# Mutating a minibinder against RimI

The target was the ribosomal protein S18 acetylase RimI from *Pseudidiomarina*.

Target sequence: MAFDIRPASRQDVEQLAALEFQTYGADGYPSALFYQALVQWPDGFFVATRGQQVCGYVLATPGTDHTLWVMSLLIAESARGQGIGRQLMQYLLDQLRAKPTNYTQIALTVAPDNQHALRLYQQLGFQQRESIPNFMGPQHDRLLLIATIQ

Starting minibinder: SESDEEVKESWRGVMEELGEKLYPLLDKVDRLREKGASREEIEKVLDEYWAIAESIATEFQKAFAAMQKRFFRKRVLKMGLSHRDVFREMMRMM

Predicted complex (target, then binder):
């Protein structure tokens, strides 16, 4: 069964909040955040759908130094393992590269032991810029990955 | 320069404004749906929600950028936290 990727819309917000709650419980993003994201960051906010069902989403937001930051990439548990996360990220990158923009790069962090995500991001052209140096304790390390926006 | 407490207070102010102005409208949408209200009635409330969200968008972005500059960079670079983790902490300050 095929899925589609498109800009997020107001009709998606209830499902996005439910997906966040299913994954993170009370720590999930609330519906109000998603409504505000549609206002603030429409060019970084995309959903993957199967029919009317939202299967996942990506949200990227402006940072400093001409950098966009991936705040979240979340795939519904029932939809994992089907390449949806890769396609959401690729769609985001393609949209950013298709238009003039003030941003030269897109960034994210990932746990060093998340080898699946590391391989995914490297295949999309993200490069590790540094491990965060001089950590007092290595258990909380994150890797900084950056891809260019052409 | 702005202190960490000043940045947190600015963010809290923006999140409080969202709660005062926007959450009641989402509750109203939920009640209208429970009553079987028309799509047009619900869309009018969502249009009001959208207009208010746009009216505060500049202040939201200023507070977000200040929090991102002071807390994301420090926490991402020093403590290894993701932007999601830092943003979640910012949301808990409501």
């Amino acid at each position: 069964m095929a899925f589609d990727i498109r800009p997020a819309s107001r009709q998606d917000v209830e499902q996005l909040a439910a997906l966040e709650f299913q994954t993170y419980g009370a720590d999930g993003y609330p519906s109000a955040l998603f409504y505000q994201a549609l206002v603030q960051w429409p060019d970084g906010f995309f959903v993957a759908t199967r029919g009317q069902q939202v299967c996942g989403y990506v949200l990227a937001t402006p940072g400093t130094d001409h950098t966009l930051w991936v705040m979240s990439l979340l795939i519904a548990e029932s939809a994992r393992g089907q390449g949806i996360g890769r396609q959401l990220m690729q769609y985001l990158l393609d949209q950013l590269r298709a238009k003039p923009t003030n941003y030269t790069q897109i960034a994210l962090t990932v746990a060093p032991d998340n080898q699946h995500a590391l391989r995914l991001y490297q295949q999309l052209g993200f490069q590790q810029r540094e491990s965060i140096p001089n950590f007092m304790g290595p258990q909380h390390d994150r890797l900084l990955l950056i891809a260019t926006i052409q | 320069s702005e202190s960490d407490e000043e940045v947190k207070e600015s963010w809290r102010g923006v999140m409080e404004e969202l709660g005062e102005k926007l959450y009641p409208l989402l509750d109203k949408v939920d009640r209208l749906r429970e009553k079987g209200a028309s799509r047009e009635e619900i869309e009018k409330v969502l249009d009001e929600y959208w207009a208010i969200a746009e009216s505060i968008a500049t202040e939201f972005q200023k507070a977000f950028a200040a929090m991102q500059k002071r807390f994301f960079r420090k926490r991402v670079l020093k403590m290894g936290l993701s932007h999601r983790d830092v943003f979640r902490e910012m949301m808990r300050m409501m």

All structures and binding effects here are model predictions, and experiments might show something different.

## Trial 1: F60N

With F60N, the binder was predicted to hold the target more loosely. Phe60, on binder helix 2, had rested against the target's Gln36, Gln40 and Trp41. The variant could not be placed reliably, but a small amide probably could not replace that broad ring. The starting design remained the template, the best design so far.

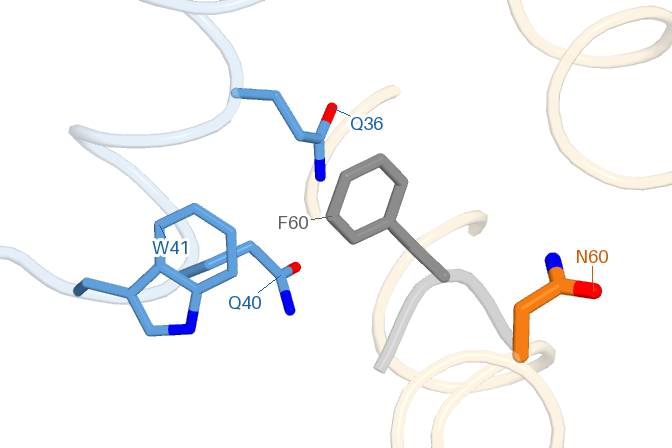
F60N laid onto the earlier pose, with the old side chain gray, the new one orange and target Gln36, Gln40 and Trp41 blue. Only one of the repeated predictions is pictured each time, with dashes for its possible hydrogen bonds; the text goes by what most predictions agree on, which may be fewer bonds.

## Trial 2: W50L

As long as it carried W50L, the binder was expected to outbind the template by far. On helix 2, Trp50 had contacted target Arg10, Leu38 and Val39. Leucine kept Arg10 and reached target Tyr35, while binder Ala53 gained a backbone hydrogen bond to target Gln36. The smaller side chain may have let the helix settle better. W50L entered the template.

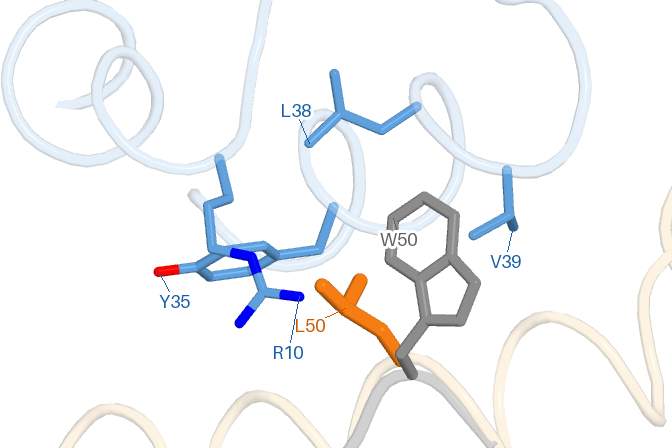
W50L beside target Arg10, Tyr35, Leu38 and Val39.

## Trial 3: A57N

There was reason to expect that A57N made binding much weaker. Ala57, on helix 2, had sat against target Gln40, and the variant had no dependable pose. A spot suited to a methyl group may have lacked room for an amide. Alanine stayed.

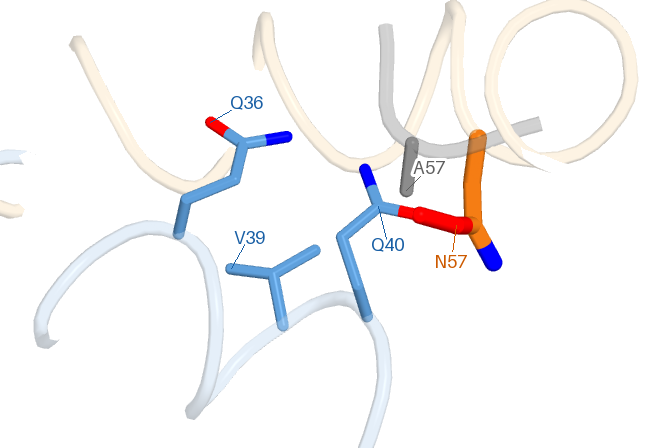
A57N with target Gln36, Val39 and Gln40.

## Trial 4: D47L

Under D47L, the modelled interface became far weaker. Asp47, on helix 2, had formed a salt bridge with target Arg10, whereas uncharged leucine found no lasting partner. The pose shifted, separating binder Arg33 from target Glu14 and binder Leu46 from target Tyr35. The charge pair seemed to anchor this region, and Asp47 was retained.

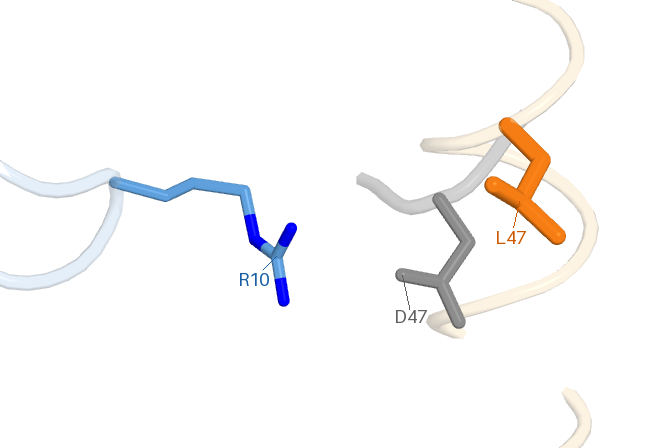
D47L and target Arg10.

## Trial 5: F87L

F87L improved predicted binding. On helix 3, leucine touched the same target residues as phenylalanine: Tyr29, Leu33 and Met71. Elsewhere, binder Phe64 met target Thr61, binder Phe72 met target Met71, and binder Arg84 gained a backbone hydrogen bond to target Tyr29. Less bulk in this hydrophobic patch perhaps let other residues approach. F87L was carried forward.

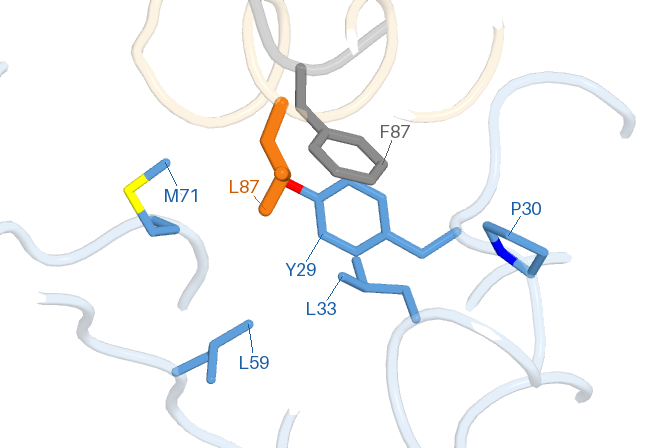
F87L among target Tyr29, Pro30, Leu33, Leu59 and Met71.

## Trial 6: H83P

Judged against the template, H83P conferred improved binding in the model. His83, at the start of helix 3, had contacted target Trp69, Met71 and Phe135; proline exchanged Phe135 for Thr109. Binder Val76 and Leu77 also reached Trp69, and binder Gln68 met target Gly63, although binder Glu54 left target Val39. Proline often suits a helix's first turn and may have steadied this one. H83P joined the template.

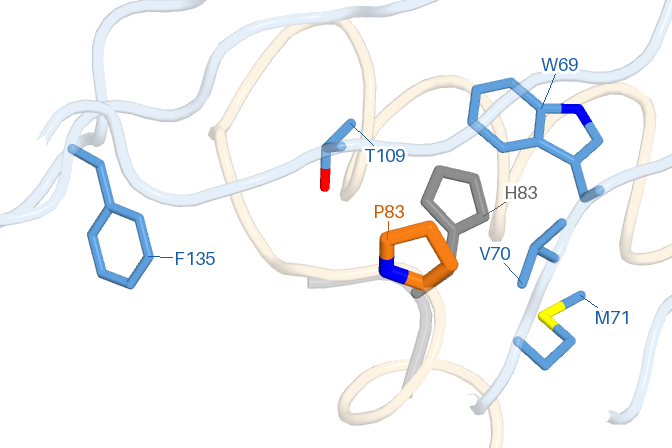
H83P near target Trp69, Met71, Thr109 and Phe135.

## Trial 7: S82Y

As for S82Y, the binder was predicted to bind far more loosely. In the loop before helix 3, Ser82 had only grazed target Thr109 and Arg142, while tyrosine pressed against both. However, binder Val76 and Leu77 lost target Trp69, suggesting that accommodating the ring cost more valuable packing nearby. Serine stayed.

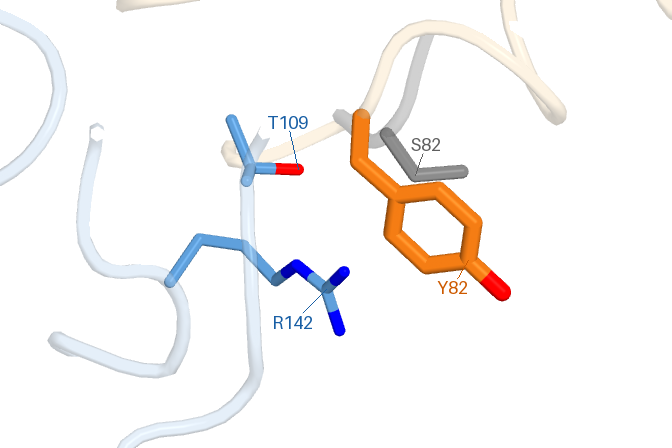
S82Y beside target Thr109 and Arg142.

## Trial 8: L87Q

With L87Q included, the binder was expected to fall far short of the template. Leu87, on helix 3, had nestled among target Tyr29, Leu33 and Met71; glutamine made no stable contact. The pose moved, and binder Leu26 and Leu50 lost target Ala32 and Arg10, respectively. Since phenylalanine and leucine both engaged this patch, polarity was the likely problem. Leucine was kept.

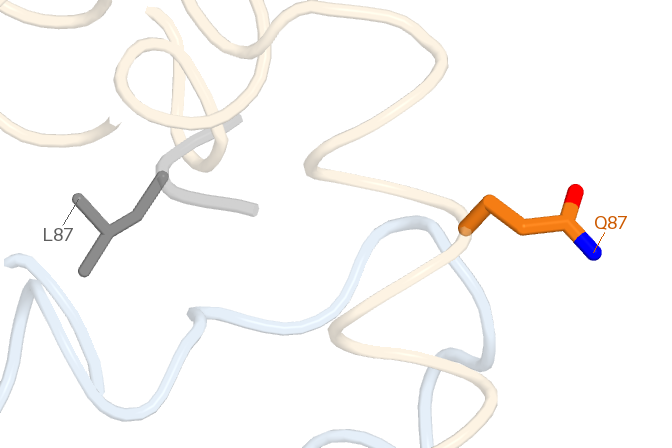
L87Q with the old binder laid onto the new pose and no target residue close enough to draw.

## Trial 9: F64Q

Much weaker binding was to be expected from F64Q. Phe64, on helix 2, had spanned target Trp41 and Thr61, but glutamine retained only Trp41. Binder Leu77 traded target Trp69 for Ile132, and binder Met79 lost its backbone hydrogen bond to target Asn134. A flexible amide presumably covered this surface less well than a ring. The template was unchanged.

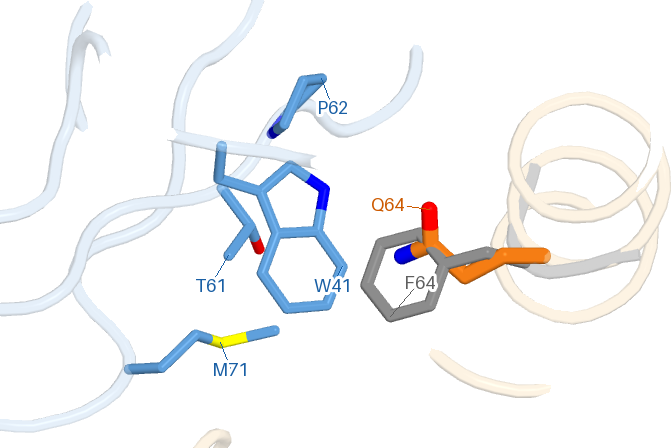
F64Q with target Trp41, Thr61, Pro62 and Met71.

## Trial 10: K78I

Under K78I, the computed interface weakened greatly. Lys78, near the end of helix 2, had merely brushed target Ile132 and Pro133. The variant adopted a different pose, with Ile78 making backbone hydrogen bonds to target Leu73 and Ile75 and touching target Leu74 and Arg80. Lysine's sparse contacts did not explain so large a change. The mutation was dropped.

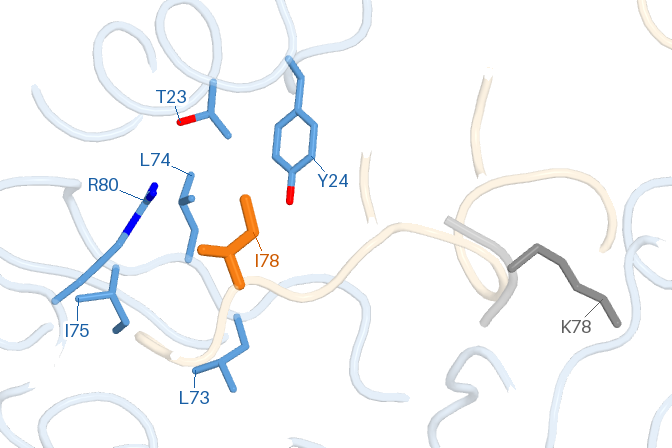
K78I with the old binder laid onto the new pose, near target Leu73, Leu74, Ile75 and Arg80.

## Trial 11: R33Y

R33Y had essentially no effect on predicted binding. On helix 1, tyrosine preserved arginine's packing against target Glu14 but gave up the salt bridge, and binder Glu43 lost a backbone hydrogen bond to target Arg10. Neither bond appeared essential. The template kept Arg33.

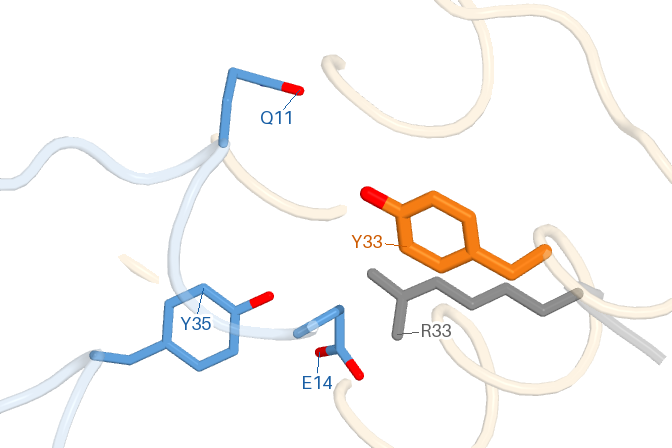
R33Y near target Gln11, Glu14 and Tyr35.

## Trial 12: D47A

Compared with the template, D47A conferred diminished predicted binding. Alanine scarcely reached target Arg10, the salt bridge partner of binder Asp47. Because both a small and a larger nonpolar replacement had fared poorly, the missing charge was the likeliest shared cause. Aspartate stayed.

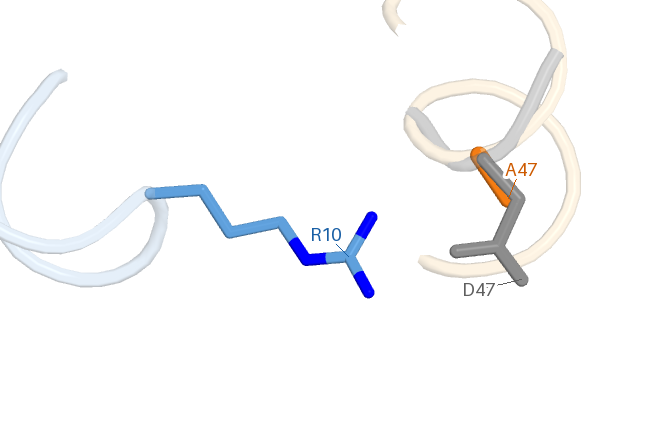
D47A and target Arg10.

## Trial 13: R88E

With R88E, the binder was predicted to grip the target far more loosely. Arg88, on helix 3, had lain against target Asp27 and Tyr29. Glutamate only skimmed target Ala26, Asp27 and Gly28, and the pose shifted, plausibly through repulsion from Asp27. Arginine was retained.

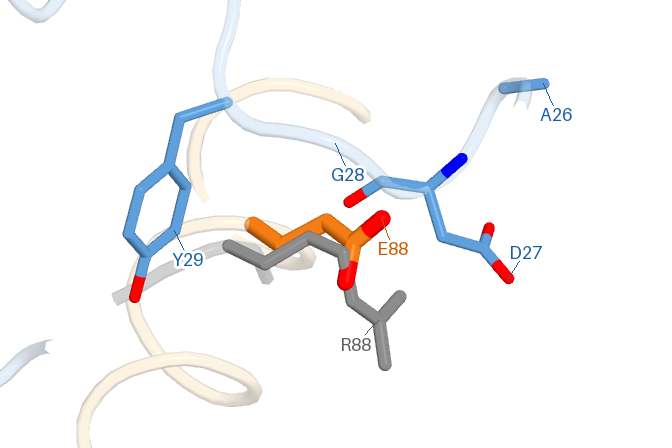
R88E beside target Ala26, Asp27, Gly28 and Tyr29.

## Trial 14: E54R

A binder carrying E54R was expected to track the template closely. Glu54, on helix 2, had hardly touched target Val39, whereas arginine leaned on it. Even a charge reversal with added packing made little difference, suggesting a tolerant position. The mutation was not adopted.

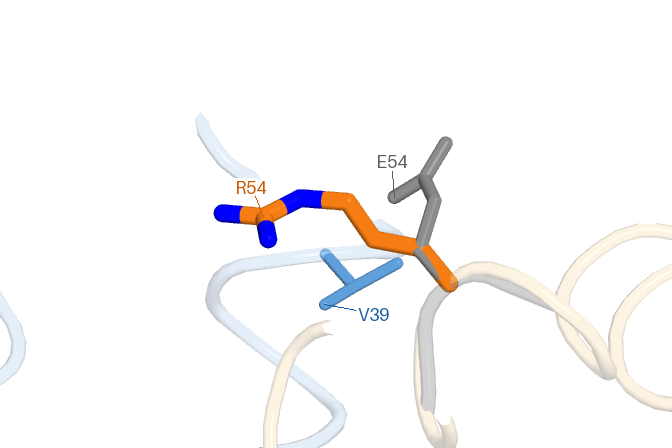
E54R and target Val39.

## Trial 15: R84I

There was reason to expect far weaker binding with R84I. Arg84, on helix 3, had formed a salt bridge with target Glu20, packed against target Tyr24 and Tyr29, and hydrogen-bonded to target Ser72. Isoleucine offered only a backbone hydrogen bond to Tyr29 and packing against target Met71. Binder Arg88 took over Glu20, apparently without making up for the lost network. Arg84 stayed.

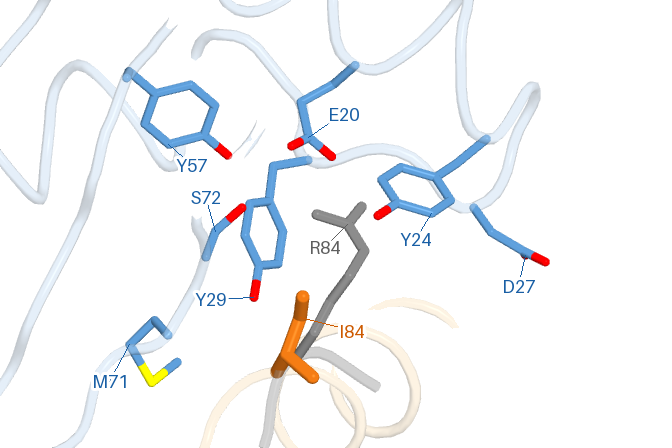
R84I among target Glu20, Tyr24, Tyr29, Met71 and Ser72.

## Trial 16: L18S

Under L18S, the predicted interface became weaker. Leu18, on helix 1, had only brushed target Gln36, and serine had no consistent contact. Despite gains elsewhere, binder Ala53, Ala57 and Met79 lost backbone hydrogen bonds to the target. Leucine may have mattered indirectly, by supporting the binder's own helices, and it remained in the template.

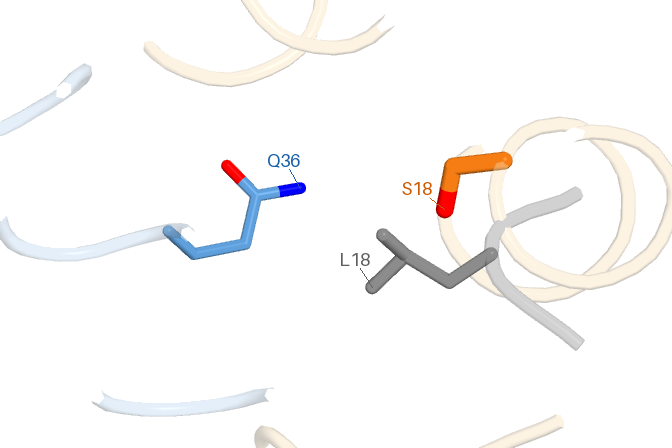
L18S near target Gln36.

## Trial 17: F60K

F60K greatly weakened predicted binding. The helix 2 ring that had covered target Gln36, Gln40 and Trp41 was gone, and no trustworthy pose emerged. Neither asparagine nor lysine could stand in for it, pointing to a need for a large nonpolar surface. Phe60 was kept.

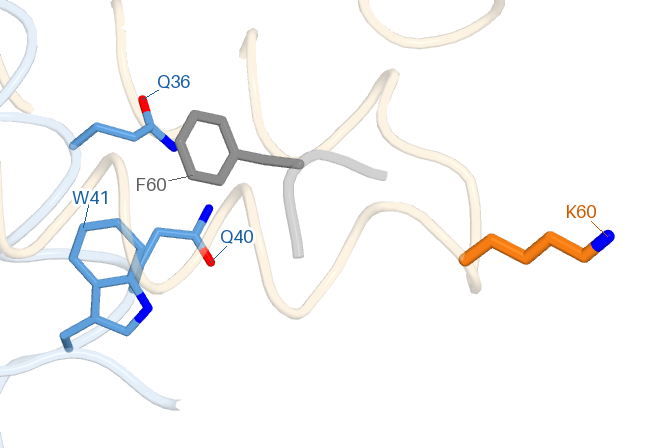
F60K laid onto the earlier pose, with target Gln36, Gln40 and Trp41.

## Trial 18: G19K

Judged against the template, G19K conferred diminished binding in the model. Neither residue at this helix 1 position contacted the target consistently. Binder Arg73 gained a salt bridge to target Asp65, while binder Met79 lost its backbone hydrogen bond to target Asn134. These changes gave no clear explanation, and glycine stayed.

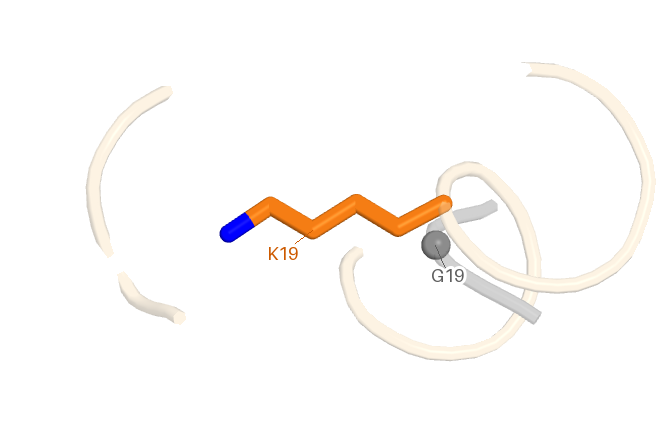
G19K, with no target residue close enough to draw.

## The final design and what the target wants

The best design combined W50L, F87L and H83P and was predicted to bind far better than the starting minibinder.

Final sequence: SESDEEVKESWRGVMEELGEKLYPLLDKVDRLREKGASREEIEKVLDEYLAIAESIATEFQKAFAAMQKRFFRKRVLKMGLSPRDVLREMMRMM

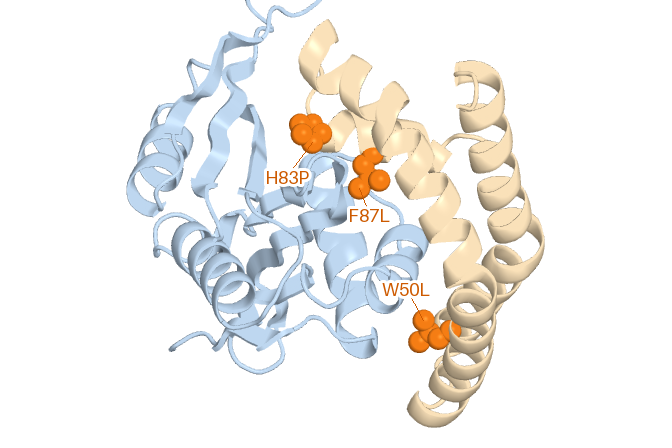
The final complex, with the target pale blue, the binder pale orange and the side chains changed by W50L, H83P and F87L as orange spheres.

The predictions favored nonpolar side chains sized to their sites. On the binder, that meant aromatic Phe60 and Phe64 against target Trp41, small Ala57 beside target Gln40, and compact Pro83 by target Trp69 and Met71. Leucine was preferred to a bulkier aromatic at position 50, near target Tyr35, and at position 87, among target Tyr29, Leu33 and Met71.

They also favored complementary charges: binder Asp47 facing target Arg10, binder Arg84 facing target Glu20, and binder Arg88 near target Asp27. Binder positions 33 and 54 each tolerated the one replacement tried.

The predictions argued against removing those three charges, placing polar side chains at binder positions 57, 60, 64 or 87, or adding a bulky ring at 82. They also favored keeping binder Leu18, Gly19 and Lys78, so scant contact with the target did not make a position safe to mutate.